User: The target is a methyltransferase small domain-containing protein from Propionibacteriaceae, possibly just one domain of it. Where does my 64-residue minibinder sit on it?

Target sequence: MRGGIMFSMQQSWFDDSDGFDIALRWRESPDGEVFELIVNGMFAMDSVDASSELELARLAPPASRRVLVGGLGLGFTAGDLLDRLPDAAVTVAELSSALIGWAREGIVPGLARVAQDPRATLWHVDVAEALRTTSDWDAILLDVDNGPGFLIHDSNATLYGGSLLSAARDALAPGGLLAIWCENATPSLDAALRELGGDVWQVEVPVERDGHQITYAIHCLRR

Starting binder: DELYNWRKDRFLEIILDILFSYRRGNGSIPKEEYKRFLSLYRRHPGNYEFTEEEEEILERAIRR

Expert: The site is mostly strands, with some adjoining loops. Binder helix 1 lies across the target's nonpolar I38, M42 and F43, flanked by charged residues, while helix 2 and the following loop reach target F14, D21 and N40. All structures and outcomes here come from prediction, with no affinity measured. Each step is compared with the incumbent, the best design so far.

User: What happens with R7G and H44N together?

Expert: Computed binding goes down sharply, so the start remains the incumbent. Binder R7, in helix 1, forms salt bridges with target D145 and E183 and hydrogen-bonds to the target's F43 backbone. Loop residue H44 hydrogen-bonds to target D21. The variant has no reliable placement. Glycine removes the charged side chain and can loosen a helix, but either replacement could be responsible.

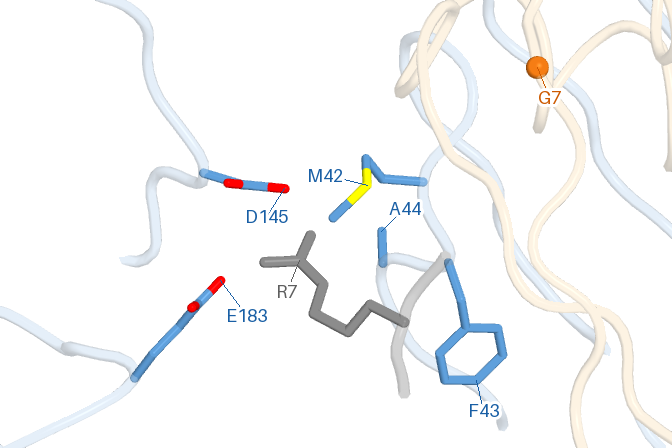
R7G is overlaid on the earlier pose, with the old side chain gray, the new residue orange, and target M42, F43, D145 and E183 blue. Each close-up shows one of several predicted models, with close polar atoms joined by dashes; only those that persist from model to model count as bonds in the text.

User: And F11V with F20Y?

Expert: The pair sends computed binding far down, leaving the pose uncertain. Both sit in helix 1, where F11 rests against target I38 and G41 and F20 has no consistent target contact. Valine may be too short to fill the ring's space, though its effect is not isolated.

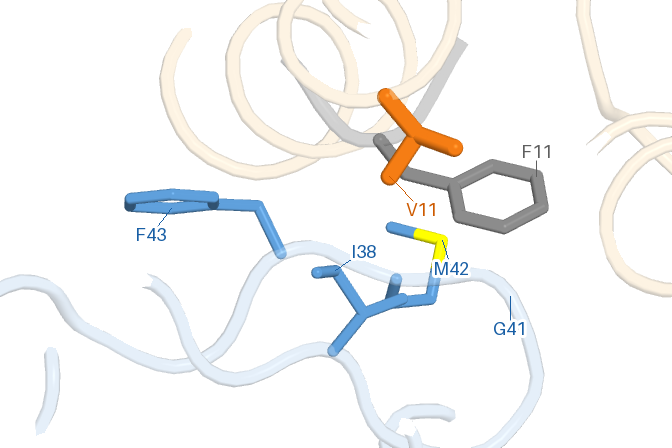
F11V is shown beside target I38, G41, M42 and F43.

User: What does R43W do in helix 2?

Expert: Computed binding goes down, and the incumbent stays. Binder R43 forms a salt bridge with target D21, which neutral tryptophan cannot keep. That is a plausible cause, although the variant's contacts cannot be assigned reliably.

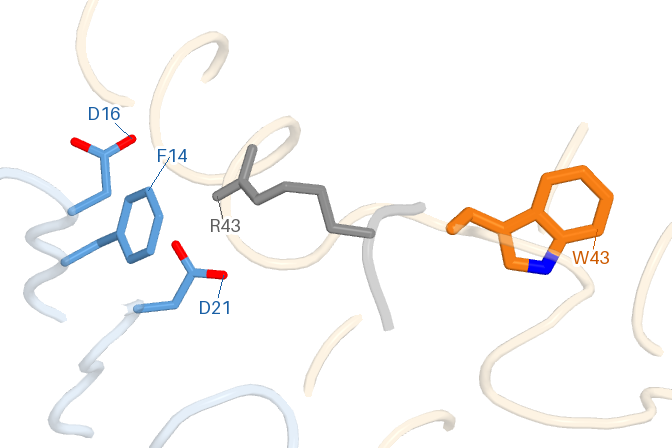
R43W is overlaid on the earlier pose near target F14, D16 and D21.

User: How about F50Q?

Expert: Computed binding drops steeply, and no dependable pose emerges. Binder F50 lies in a loop without a lasting target contact, so the contacts do not explain the loss. Its ring might support the binder's own fold.

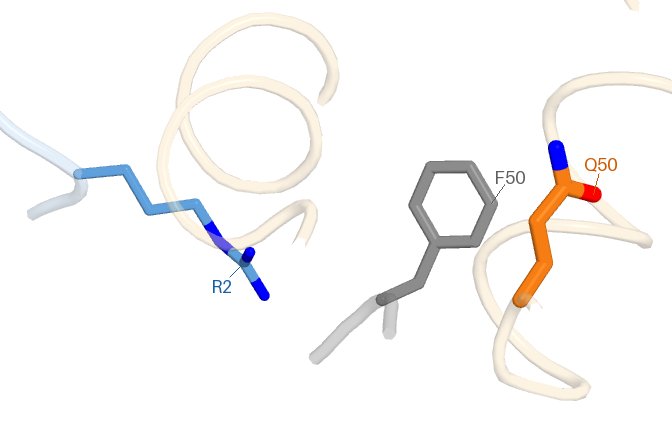
F50Q is overlaid on the earlier pose with target R2.

User: What about H44Y?

Expert: Computed binding goes up, making this the incumbent. In the binder's loop, histidine hydrogen-bonds to target D21 and lies against target N40 and G41. Tyrosine keeps these contacts, adding a hydrogen bond to N40 and packing against D21. Its longer, hydroxyl-tipped side chain seems to fit this polar patch better.

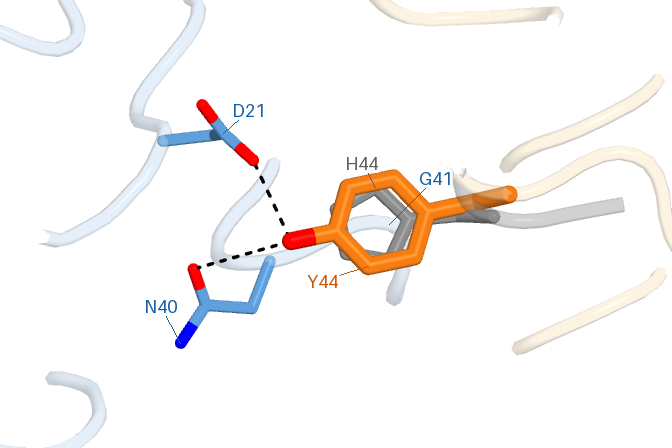
H44Y is shown with target D21, N40 and G41.

User: And F11W with Y44W?

Expert: This step takes computed binding far down. Binder F11 fits against target I38, G41 and M42, while Y44 hydrogen-bonds to target D21 and N40. Tryptophan could crowd either spot and lacks tyrosine's hydroxyl, but there is no trustworthy pose to check.

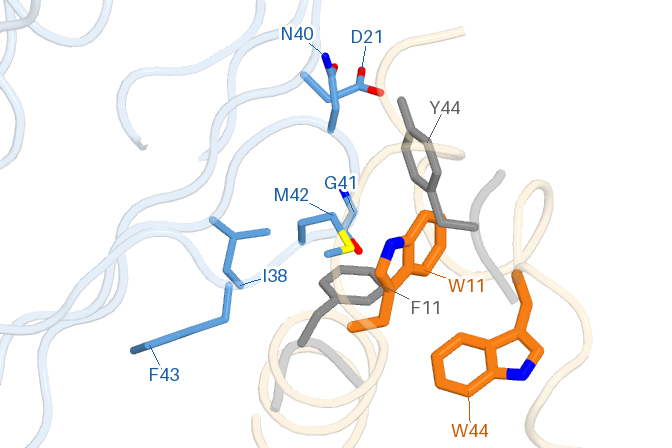
F11W and Y44W are overlaid on the earlier pose near target D21, I38, N40, G41 and M42.

User: What follows from F37D and R43N?

Expert: Computed binding falls a long way, and the placement becomes unclear. In helix 2, F37 covers target S12, W13 and F14, and R43 pairs with target D21. The replacements remove a ring and make the helix more negative near that acidic residue, and either could hurt.

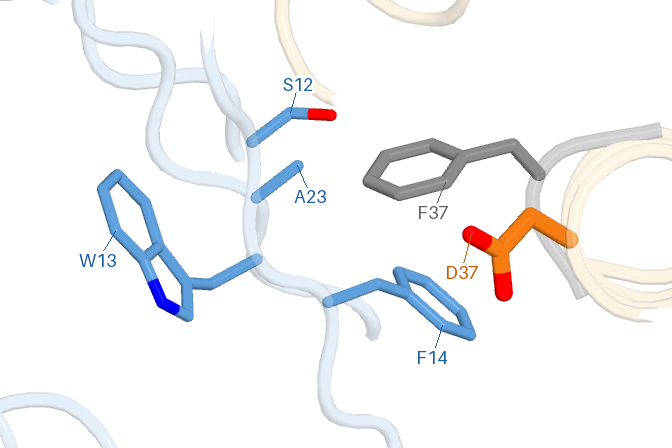
F37D is overlaid on the earlier pose by target S12, W13, F14 and A23.

User: How does K8I fare?

Expert: Computed binding goes down heavily. In the incumbent's helix 1, K8 hydrogen-bonds to the backbone of target G41 and leans on target M42. Isoleucine's side chain cannot make that bond, which may matter, though the new pose is too uncertain to read.

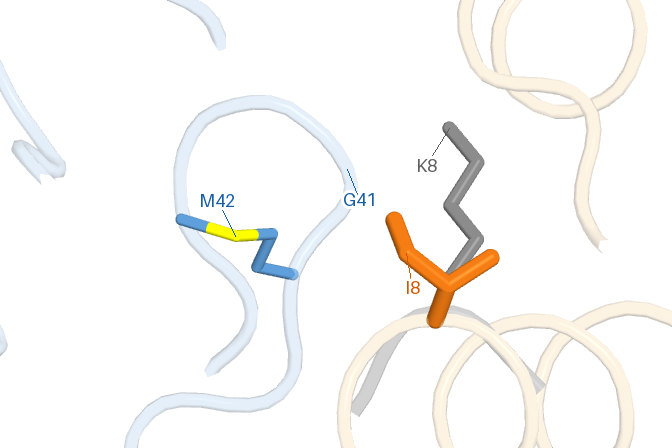
K8I is shown next to target G41 and M42.

User: And F11N?

Expert: There is a large fall in computed binding, with no settled pose. Small, polar asparagine probably cannot replace the ring's packing against target I38, G41 and M42. Since the replacement comes alone, the loss traces to binder position 11.

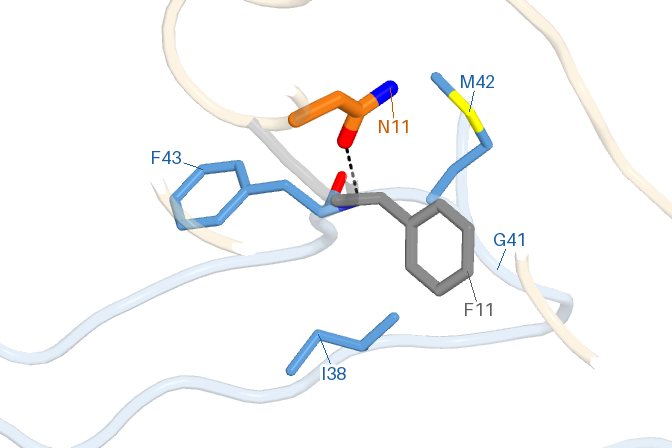
F11N is shown with target I38, G41, M42 and F43.

User: What about F11H with R36S?

Expert: Computed binding goes far down. The binder shifts, and H11 touches target M42 but no longer I38 or G41. In helix 2, S36 still meets target F14 but lacks arginine's hydrogen bond to its backbone. Binder R7 and Y44 also lose their hydrogen bonds to target F43 and D21, respectively. Either replacement could drive this wider disruption.

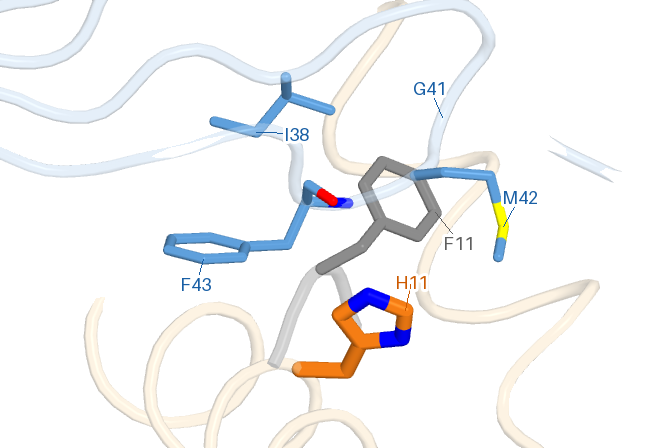
F11H is shown near target I38, G41, M42 and F43.

User: And I14D with Y44R?

Expert: Computed binding plunges, and the binder cannot be placed with confidence. In helix 1, I14 nestles among target R25, E36, I38 and F43, where aspartate would bring a charge against nonpolar side chains and a glutamate. Binder Y44 loses its ring too, so the cause stays open.

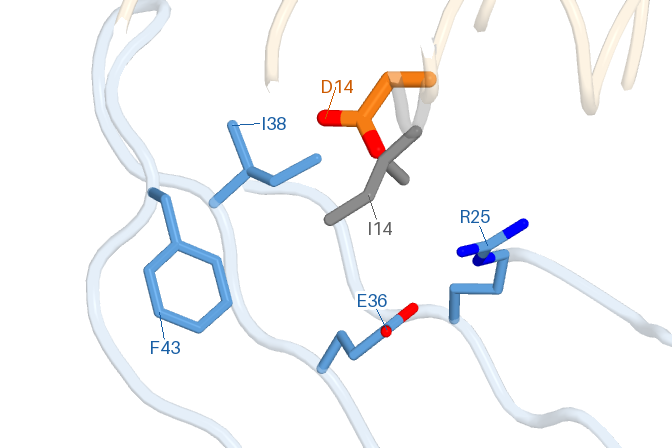
I14D is overlaid on the earlier pose among target R25, E36, I38 and F43.

User: What do N26D and I29V do?

Expert: Computed binding rises, and both join H44Y in the incumbent. In this binder loop, N26 only grazes target S8, M9 and Q10, while I29 and both new residues make no persistent target contact. The pose shifts: binder Y4 gains contacts with target R209, H212 and I214, as binder L3 and W6 lose some of theirs. The local contacts do not explain the gain.

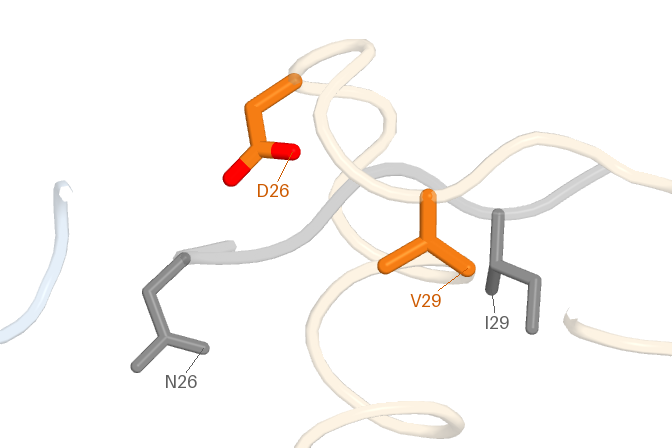
N26D and I29V are shown with the old binder overlaid on the new pose and no target residue close enough to draw.

User: How about Y4M in helix 1?

Expert: It brings computed binding down, so Y4 stays. Tyrosine hydrogen-bonds to target D210 and the R209 backbone and rests on target H212 and I214. Methionine meets target M42 instead. Losing the ring and hydroxyl may outweigh binder L3's regained packing against target E183 and I214.

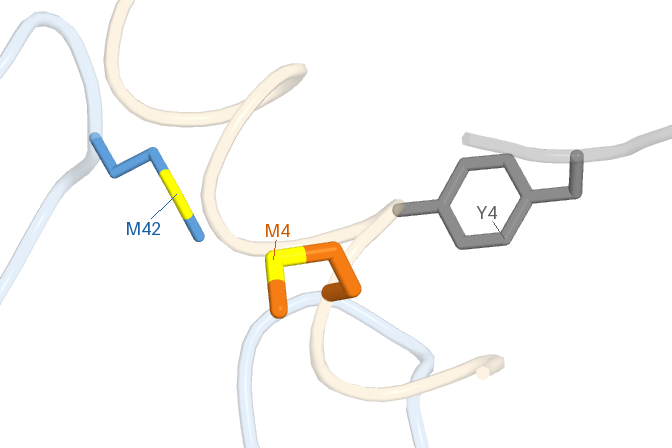
Y4M is shown by target M42, with the old binder overlaid on the new pose.

User: And R10K with Y44Q?

Expert: Computed binding goes down greatly, without a credible pose. In helix 1, R10 lies on target F43 and forms a salt bridge with target D210, despite the target's positive R27 and R209 nearby. Lysine keeps the charge but lacks arginine's flat tip, and glutamine removes the ring facing target D21, N40 and G41. Both could contribute.

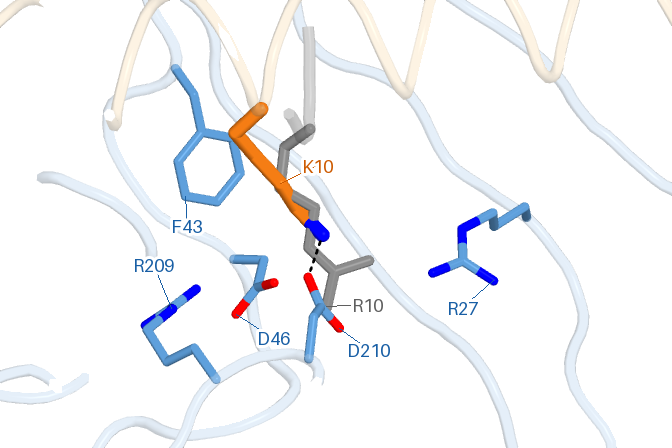
R10K is shown among target R27, F43, D46, R209 and D210.

User: What happens with W6Y and R36Y?

Expert: Computed binding goes up, and both enter the incumbent. In helix 1, Y6 keeps tryptophan's packing against target F43, R209 and I214 and adds D210 and H212, giving up a hydrogen bond to target E183. Binder Y36 touches target F14, as arginine does, and adds packing and a hydrogen bond with target D21. Binder E2 gains target contacts while Y4 loses its own. Tyrosine may suit these partly polar surfaces, but neither replacement earns the credit alone.

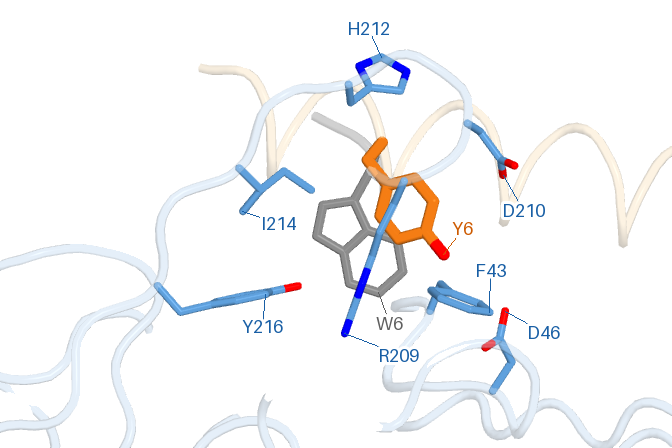
W6Y is shown with target F43, R209, D210, H212 and I214.

User: And Y4M with F37Y?

Expert: Computed binding declines, and neither is kept. Binder Y4 now has no stable target contact, whereas M4 reaches target M42. Binder Y37 adds a hydrogen bond to target S12 but loses phenylalanine's contact with target A23. Binder Y36 also lets go of target D21, and binder Y48 loses its bond to the target's F43 backbone. The losses apparently outweigh the gains.

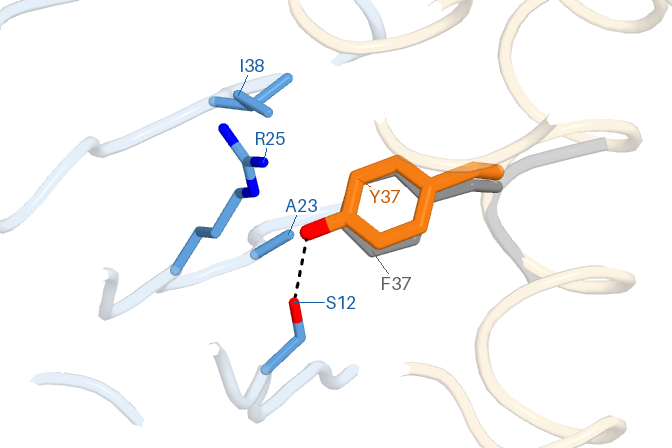
F37Y is shown near target S12, A23, R25 and I38.

User: What does R7K do?

Expert: Computed binding goes down, so R7 stays. Lysine still touches target F43, with a hydrogen bond between their backbones, and adds target M42, but the salt bridge to target D145 disappears. Binder E2 and Y6 also lose target H212. Positive charge alone seems insufficient, perhaps because arginine's reach and shape matter.

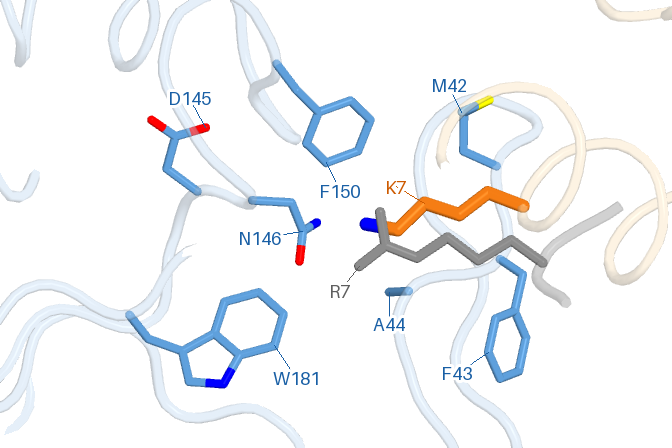
R7K is shown with target M42, F43, D145 and W181.

User: Which design is best overall?

Expert: The incumbent carrying W6Y, N26D, I29V, R36Y and H44Y. Its computed binding is far above the start's, and its interface is predicted with confidence.

Final binder: DELYNYRKDRFLEIILDILFSYRRGDGSVPKEEYKYFLSLYRRYPGNYEFTEEEEEILERAIRR

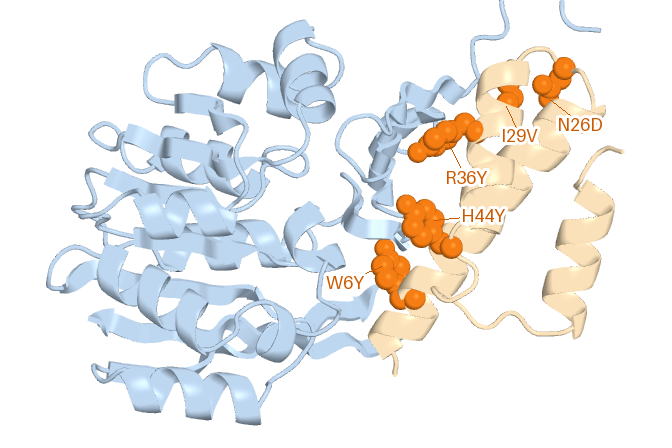
The final complex shows the target in pale blue and the binder in pale orange, with side chains that differ from the start as orange spheres.

User: What does this target want from a binder?

Expert: The predictions favor a nonpolar center, with binder F11 against target I38 and G41 and binder I14 against target I38 and F43. Around it, they favor binder R7 and R43 pairing with target D145 and D21, lysine at binder position 8, and tyrosine at 44 to both pack and hydrogen-bond at target D21 and N40. Binder Y6 near target F43 and I214, and Y36 near target F14 and D21, extend the interface, although their support, like that for binder R10, I14, F37, D26 and V29, comes only from paired replacements.

The predictions argue against a small polar residue at binder position 11, lysine at 7, methionine at 4 and giving up the salt bridge at 43, and more tentatively against aspartate at the packing positions 14 and 37. They also favor keeping binder F50, so a residue without steady target contact is not necessarily free to change.